Client: The target is bis(5'-nucleosyl)-tetraphosphatase (symmetrical) from Eubacteriales: MDIQQANELAQRSMSTKRFSHTLRVVQWAQELAEKHHVDEVKAQIAAYLHDIKKEISLQEQIKLAKEWQLSQYAAAEDHPHVLHGPLAAYWLEHEGGYKDAEVLAAIANHTLGAPGMGKLEMLIYSADLTEPHRTFPNVDKLRQSLYDNLENGTLLCVEHTLNYLRKSKRVIHPQTRLTYEDLKRRQKFADR

The starting binder is: NEELRRKAESLILAIRSYRQMLEVHEEEGGMSPEERRKDRKFFLWFLRRRAKRFLKAARKALQ

Consultant: The structures and binding effects, however believable, are computed rather than measured.

Client: What does p.Leu13Phe/p.Asp39Glu/p.Phe43His do to the starting design?

Consultant: Predicted affinity decreases sharply, and no reliable pose emerges. Originally, first-helix Leu13 rests against target Ile3, while in the second helix Asp39 pairs with target Arg24 and Phe43 covers target Leu23, Arg24 and Gln27. No single edit can be blamed.

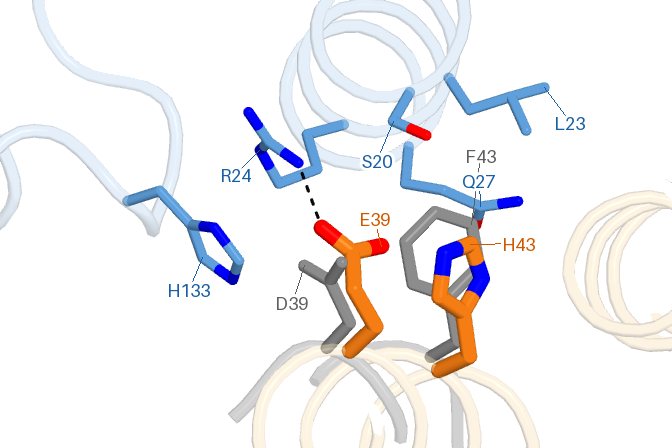
The edits p.Asp39Glu/p.Phe43His near target Leu23, Arg24, Gln27 and His133, with old side chains gray, new ones orange and target residues blue. The close-ups each come from a single predicted structure, whose polar contacts are dashed; the discussion ignores those that don't recur across predictions.

Client: And p.Ala14Ser, in the first helix?

Consultant: The modelled interaction gets stronger, making this the reference. Alanine has no steady partner, and serine only grazes target Gln27 and Gln30. Binder Arg50 gains a hydrogen bond to that Gln27, so the benefit may be indirect.

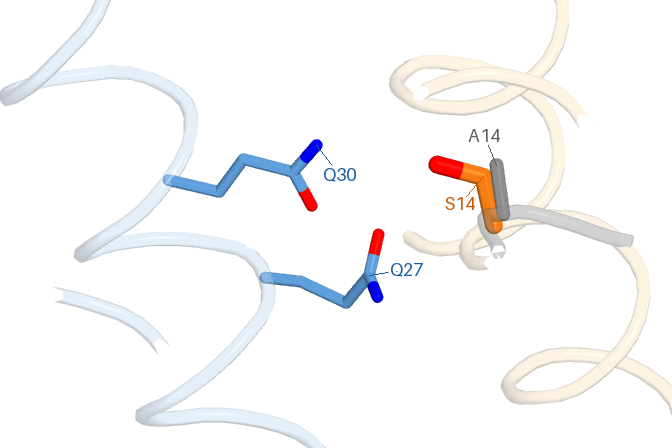
The edit p.Ala14Ser beside target Gln27 and Gln30.

Client: What about p.Leu13Lys?

Consultant: Computed binding goes down steeply. Leucine's packing against target Ile3 gives way to a lysine that hardly reaches Ile3 or Gln44. A charged group probably substitutes poorly for that hydrophobic contact.

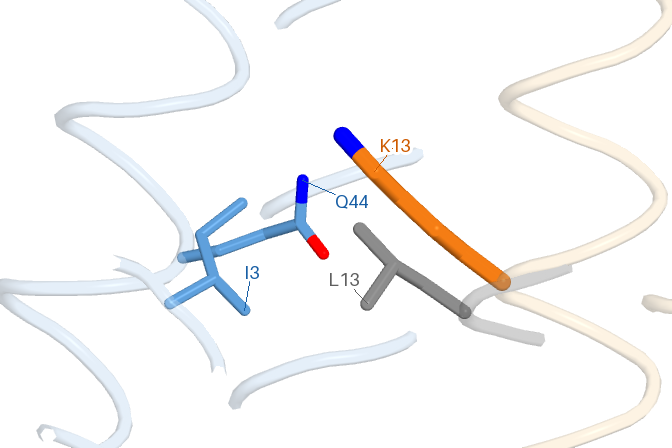
The edit p.Leu13Lys with target Ile3 and Gln44.

Client: How does p.Lys38Tyr fare, in the second helix?

Consultant: It is predicted to bind much more weakly. Like lysine, tyrosine hydrogen-bonds to the backbone of target Pro132 and lies against His133 in that loop. It even adds packing, so the contacts leave the loss unexplained.

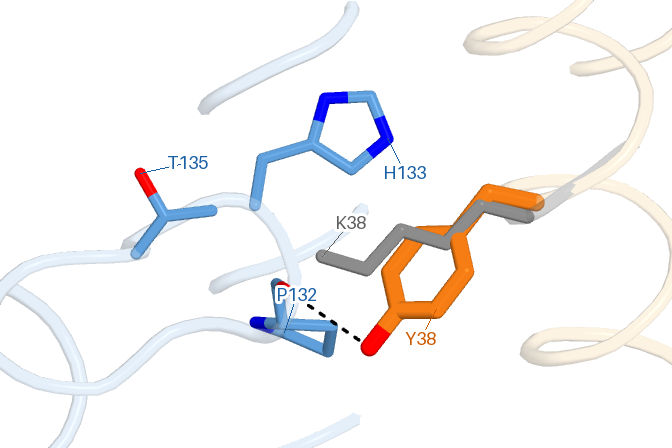
The edit p.Lys38Tyr near target Pro132, His133 and Thr135.

Client: What does p.Leu13Phe/p.Asp39Glu/p.Phe43His do with Ser14 present?

Consultant: Predicted affinity is about level with the reference, which stays. Binder Phe13 settles against target Val26, Gln44 and Tyr48, Glu39 keeps the salt bridge to target Arg24, and His43 has no steady partner. Gains may offset losses, and these edits evidently depend on their background.

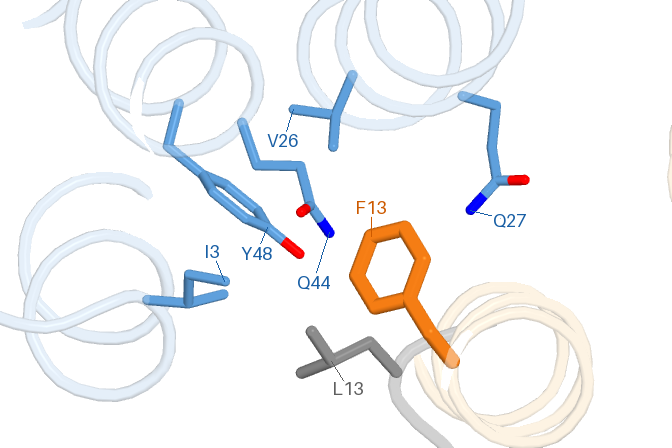
The edit p.Leu13Phe among target Ile3, Val26, Gln27, Gln44 and Tyr48.

Client: And p.Ser14Ala/p.Glu28Asp/p.Asp39Glu?

Consultant: The modelled interaction gets far weaker. The helpful serine is gone, and the shorter Asp28 in the first helix scarcely reaches target Thr16, where glutamate packs. Binder Glu39 still pairs with target Arg24, so the other edits are likelier causes.

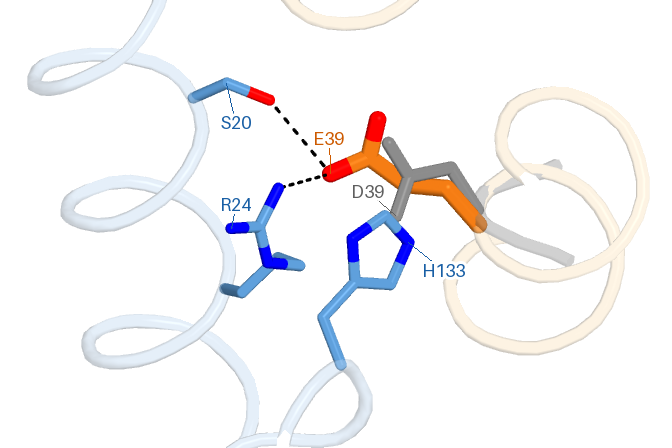
The edit p.Asp39Glu with target Ser20, Arg24 and His133.

Client: What happens with p.Glu28Asn/p.Asp39Glu/p.Phe42Thr?

Consultant: Computed binding goes up, and all three carry forward. Binder Asn28 replaces packing on target Thr16 with a hydrogen bond, and Glu39 holds target Arg24. Second-helix Thr42 keeps phenylalanine's contact with target Pro132 and adds a hydrogen bond to His133. Small polar groups may suit these partners, though the credit can't be divided.

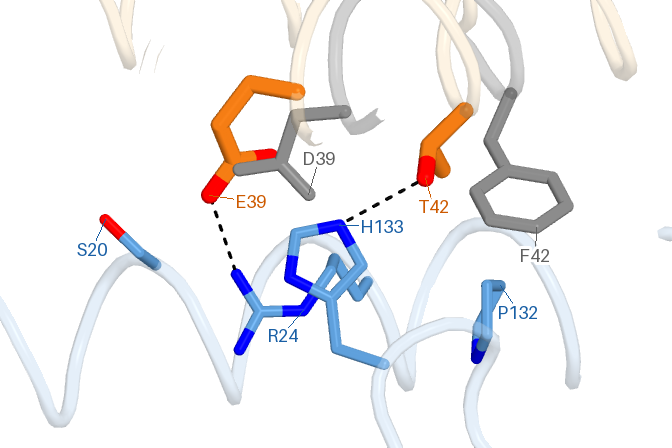
The edits p.Phe42Thr/p.Asp39Glu near target Ser20, Arg24, Pro132 and His133.

Client: Then p.Lys7Asn/p.Ser14Leu/p.Glu39Gln?

Consultant: Predicted affinity hardly moves, so the reference stands. First-helix Asn7 gives up lysine's salt bridge to target Glu34, and Gln39 holds target Arg24 by a hydrogen bond instead of a charge pair. New packing, including binder Leu14 against target Gln27, may compensate.

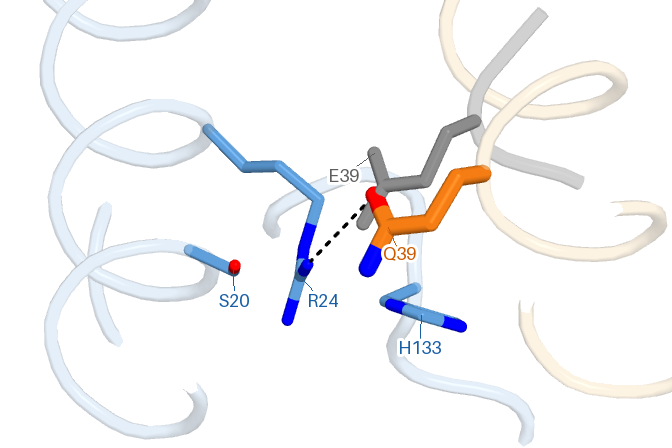
The edit p.Glu39Gln beside target Ser20, Arg24 and His133.

Client: How about p.Lys7His/p.Met21Phe/p.Lys38Thr?

Consultant: That design is predicted to bind far more weakly. Binder His7 trades the salt bridge with target Glu34 for a hydrogen bond, and Thr38 loses a hydrogen bond to target His133. In the first helix, rigid Phe21 meets target Ser20, whereas flexible methionine lies against Leu23. Any of these could contribute.

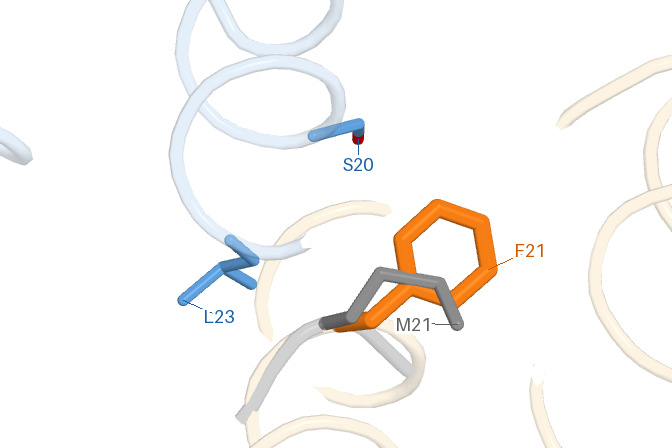
The edit p.Met21Phe with target Ser20 and Leu23.

Client: And p.Ser10Ala/p.Phe46Tyr?

Consultant: The modelled interaction gets stronger, giving a new reference. Second-helix Tyr46 retains the ring's packing on target Gln27, Trp28 and Pro132, and adds hydrogen bonds to the target backbone at Arg24 and Trp28. First-helix Ala10 gives up serine's hydrogen bond to target Gln30. The added hydroxyl is a tempting explanation, but it isn't tested alone.

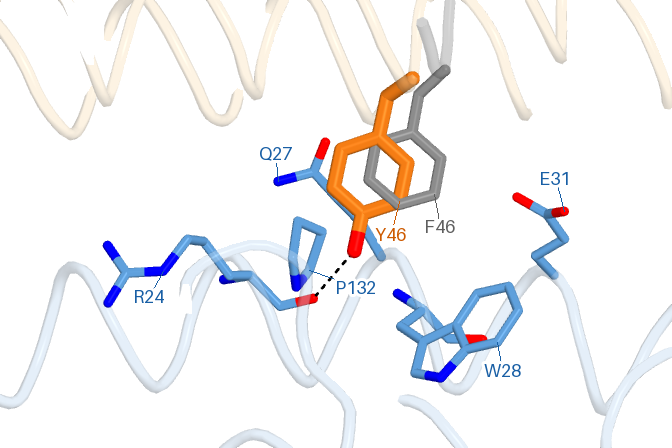
The edit p.Phe46Tyr among target Arg24, Gln27, Trp28, Glu31 and Pro132.

Client: What does p.Gln20Asn/p.Arg50Gln do?

Consultant: Computed binding goes down drastically, with no dependable pose. In the reference, first-helix Gln20 hydrogen-bonds to target Asn7 and Gln11 and packs against Phe19. Second-helix Arg50 bonds to target Gln30 and the Gln27 backbone. Both replacements are shorter and may fall short of these partners.

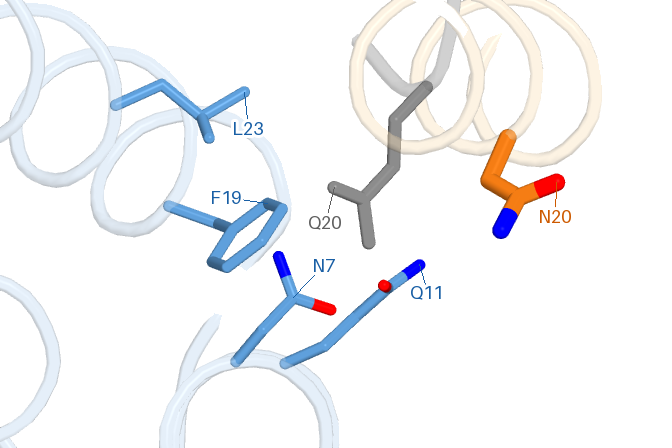
The edit p.Gln20Asn near target Asn7, Gln11, Phe19 and Leu23.

Client: What about p.Arg16Tyr/p.Tyr46Phe?

Consultant: The modelled interaction is essentially unchanged, and the reference stays. First-helix position 16 goes from no steady contact to brushing target Gln4 and Asn7. Binder Phe46 loses the backbone hydrogen bonds but keeps the packing, suggesting that the ring matters more than the hydroxyl.

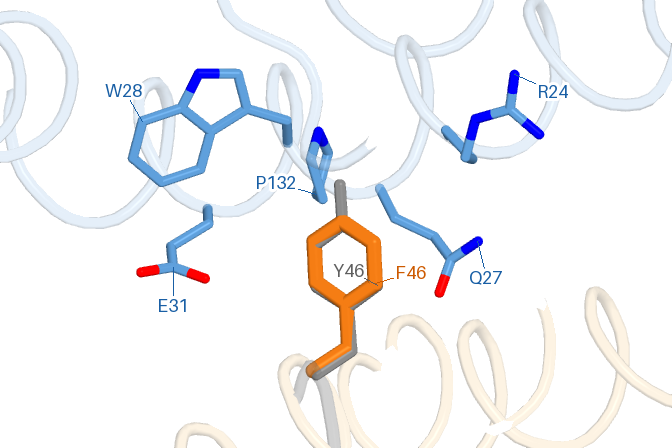
The edit p.Tyr46Phe with target Arg24, Gln27, Trp28, Glu31 and Pro132.

Client: And p.Leu13Asn/p.Ser17Glu?

Consultant: Predicted affinity decreases greatly. Binder Leu13 packs against target Gln27 and Gln30 in this reference, and asparagine only skims them. First-helix Glu17 adds hydrogen bonds to target Gln27 and Tyr48 where serine simply packs on Gln27. Lost hydrophobic packing or a partly buried charge could outweigh those bonds.

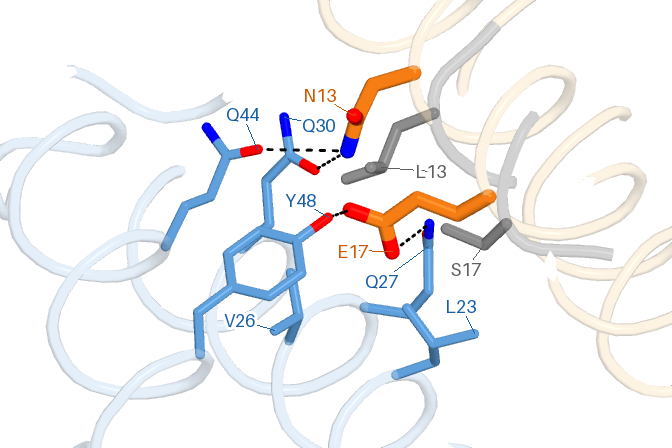
The edits p.Leu13Asn/p.Ser17Glu near target Leu23, Gln27, Gln30 and Tyr48.

Client: How does p.Arg6Gln/p.Gln20Ser/p.Arg50Tyr fare?

Consultant: It is predicted to bind much more weakly, and its placement is uncertain. The edits remove first-helix Arg6, which forms a salt bridge with target Glu40, along with the hydrogen-bonding Gln20 and Arg50. Those two again look important, although neither changes alone.

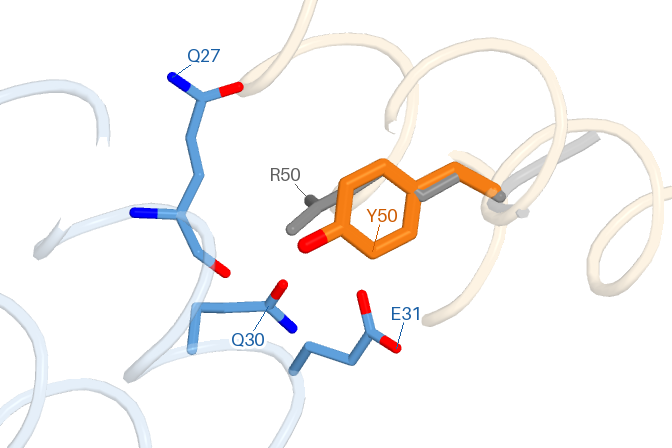
The edit p.Arg50Tyr, laid onto the earlier design's pose, beside target Gln27, Gln30 and Glu31.

Client: What happens with p.Leu13Phe/p.His25Val?

Consultant: Computed binding goes down a long way. Binder Phe13 extends leucine's packing to target Val26 and Gln44, but first-helix Val25 loses histidine's packing on target Thr16 and its hydrogen bond to Ser20. That loss is a plausible cause, though the bulkier Phe13 may contribute.

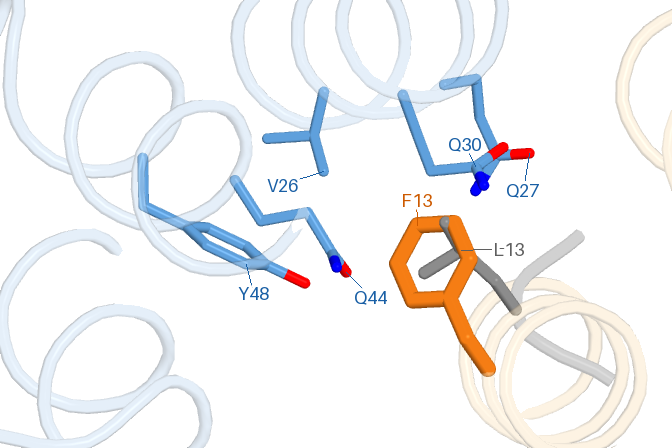
The edit p.Leu13Phe amid target Val26, Gln27, Gln30, Gln44 and Tyr48.

Client: And p.Met21Lys/p.Tyr46His?

Consultant: The modelled interaction gets much weaker. Binder His46 keeps only target Gln27, losing Trp28, Pro132 and the backbone bonds. Binder Lys21 still packs against target Leu23, but brings a charge to that hydrophobic side chain. Either the smaller ring or the charge could be costly.

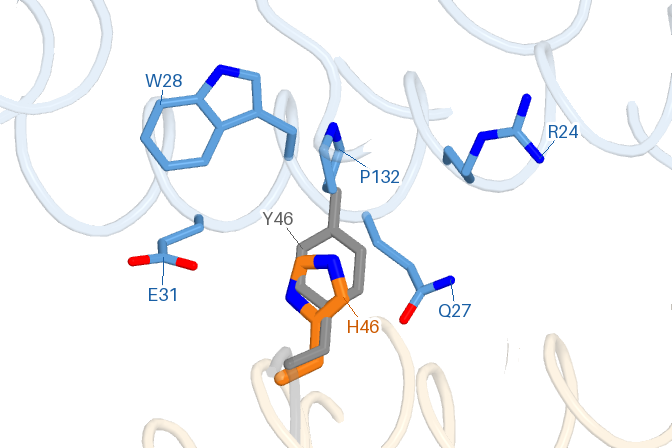
The edit p.Tyr46His with target Arg24, Gln27, Trp28, Glu31 and Pro132.

Client: What about p.His25Asn?

Consultant: Predicted affinity decreases. Asparagine preserves the hydrogen bond to target Ser20 but not the packing on Thr16. Together with the valine design, this suggests that histidine's ring supplies useful contact as well as polarity.

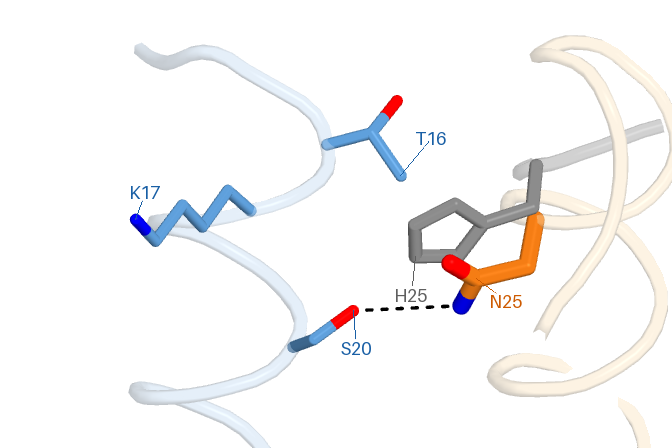
The edit p.His25Asn near target Thr16, Lys17 and Ser20.

Client: Which design comes out best overall?

Consultant: The one carrying p.Ser10Ala/p.Ala14Ser/p.Glu28Asn/p.Asp39Glu/p.Phe42Thr/p.Phe46Tyr, which has a confidently modelled interface and is predicted to bind far more tightly than the start: NEELRRKAEALILSIRSYRQMLEVHEENGGMSPEERRKERKTFLWYLRRRAKRFLKAARKALQ

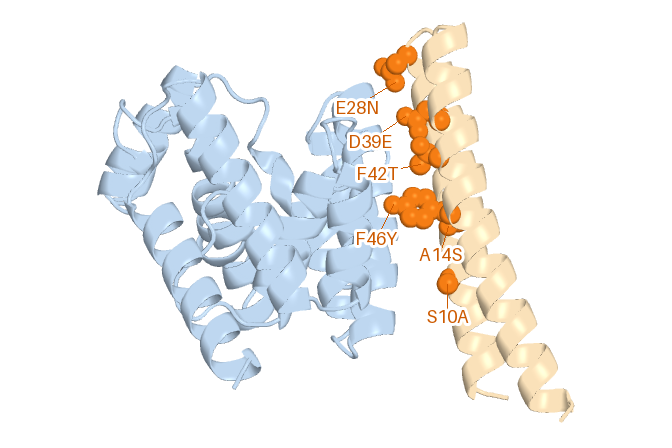
The final complex, with the target pale blue, the binder pale orange and side chains differing from the start as orange spheres.

Client: What does this target want from a binder?

Consultant: On the binder's first helix, the predictions favor hydrophobic Leu13 against target Gln27 and Gln30, serine over alanine at 14, Met21 against target Leu23, and His25 reaching target Thr16 and Ser20. On the second, they favor Lys38 at the target's Pro132–His133 loop, a polar partner such as Glu39 for target Arg24, and tyrosine or phenylalanine at 46 against target Gln27, Trp28 and Pro132.

With evidence only from combined edits, they also favor Asn28 and Thr42, and keeping the long hydrogen-bonding Gln20 and Arg50. Binder Arg6, Lys7, Arg49 and Arg53 complement the target's acidic Glu40, Glu34 and Glu31, though their individual value is unsettled.

The clearest things to avoid in the binder are lysine at 13, tyrosine at 38 and asparagine at 25. Designs that replace both Gln20 and Arg50, replace Met21 or put histidine at 46 also fare poorly in the predictions. Extra contacts alone don't ensure tighter computed binding.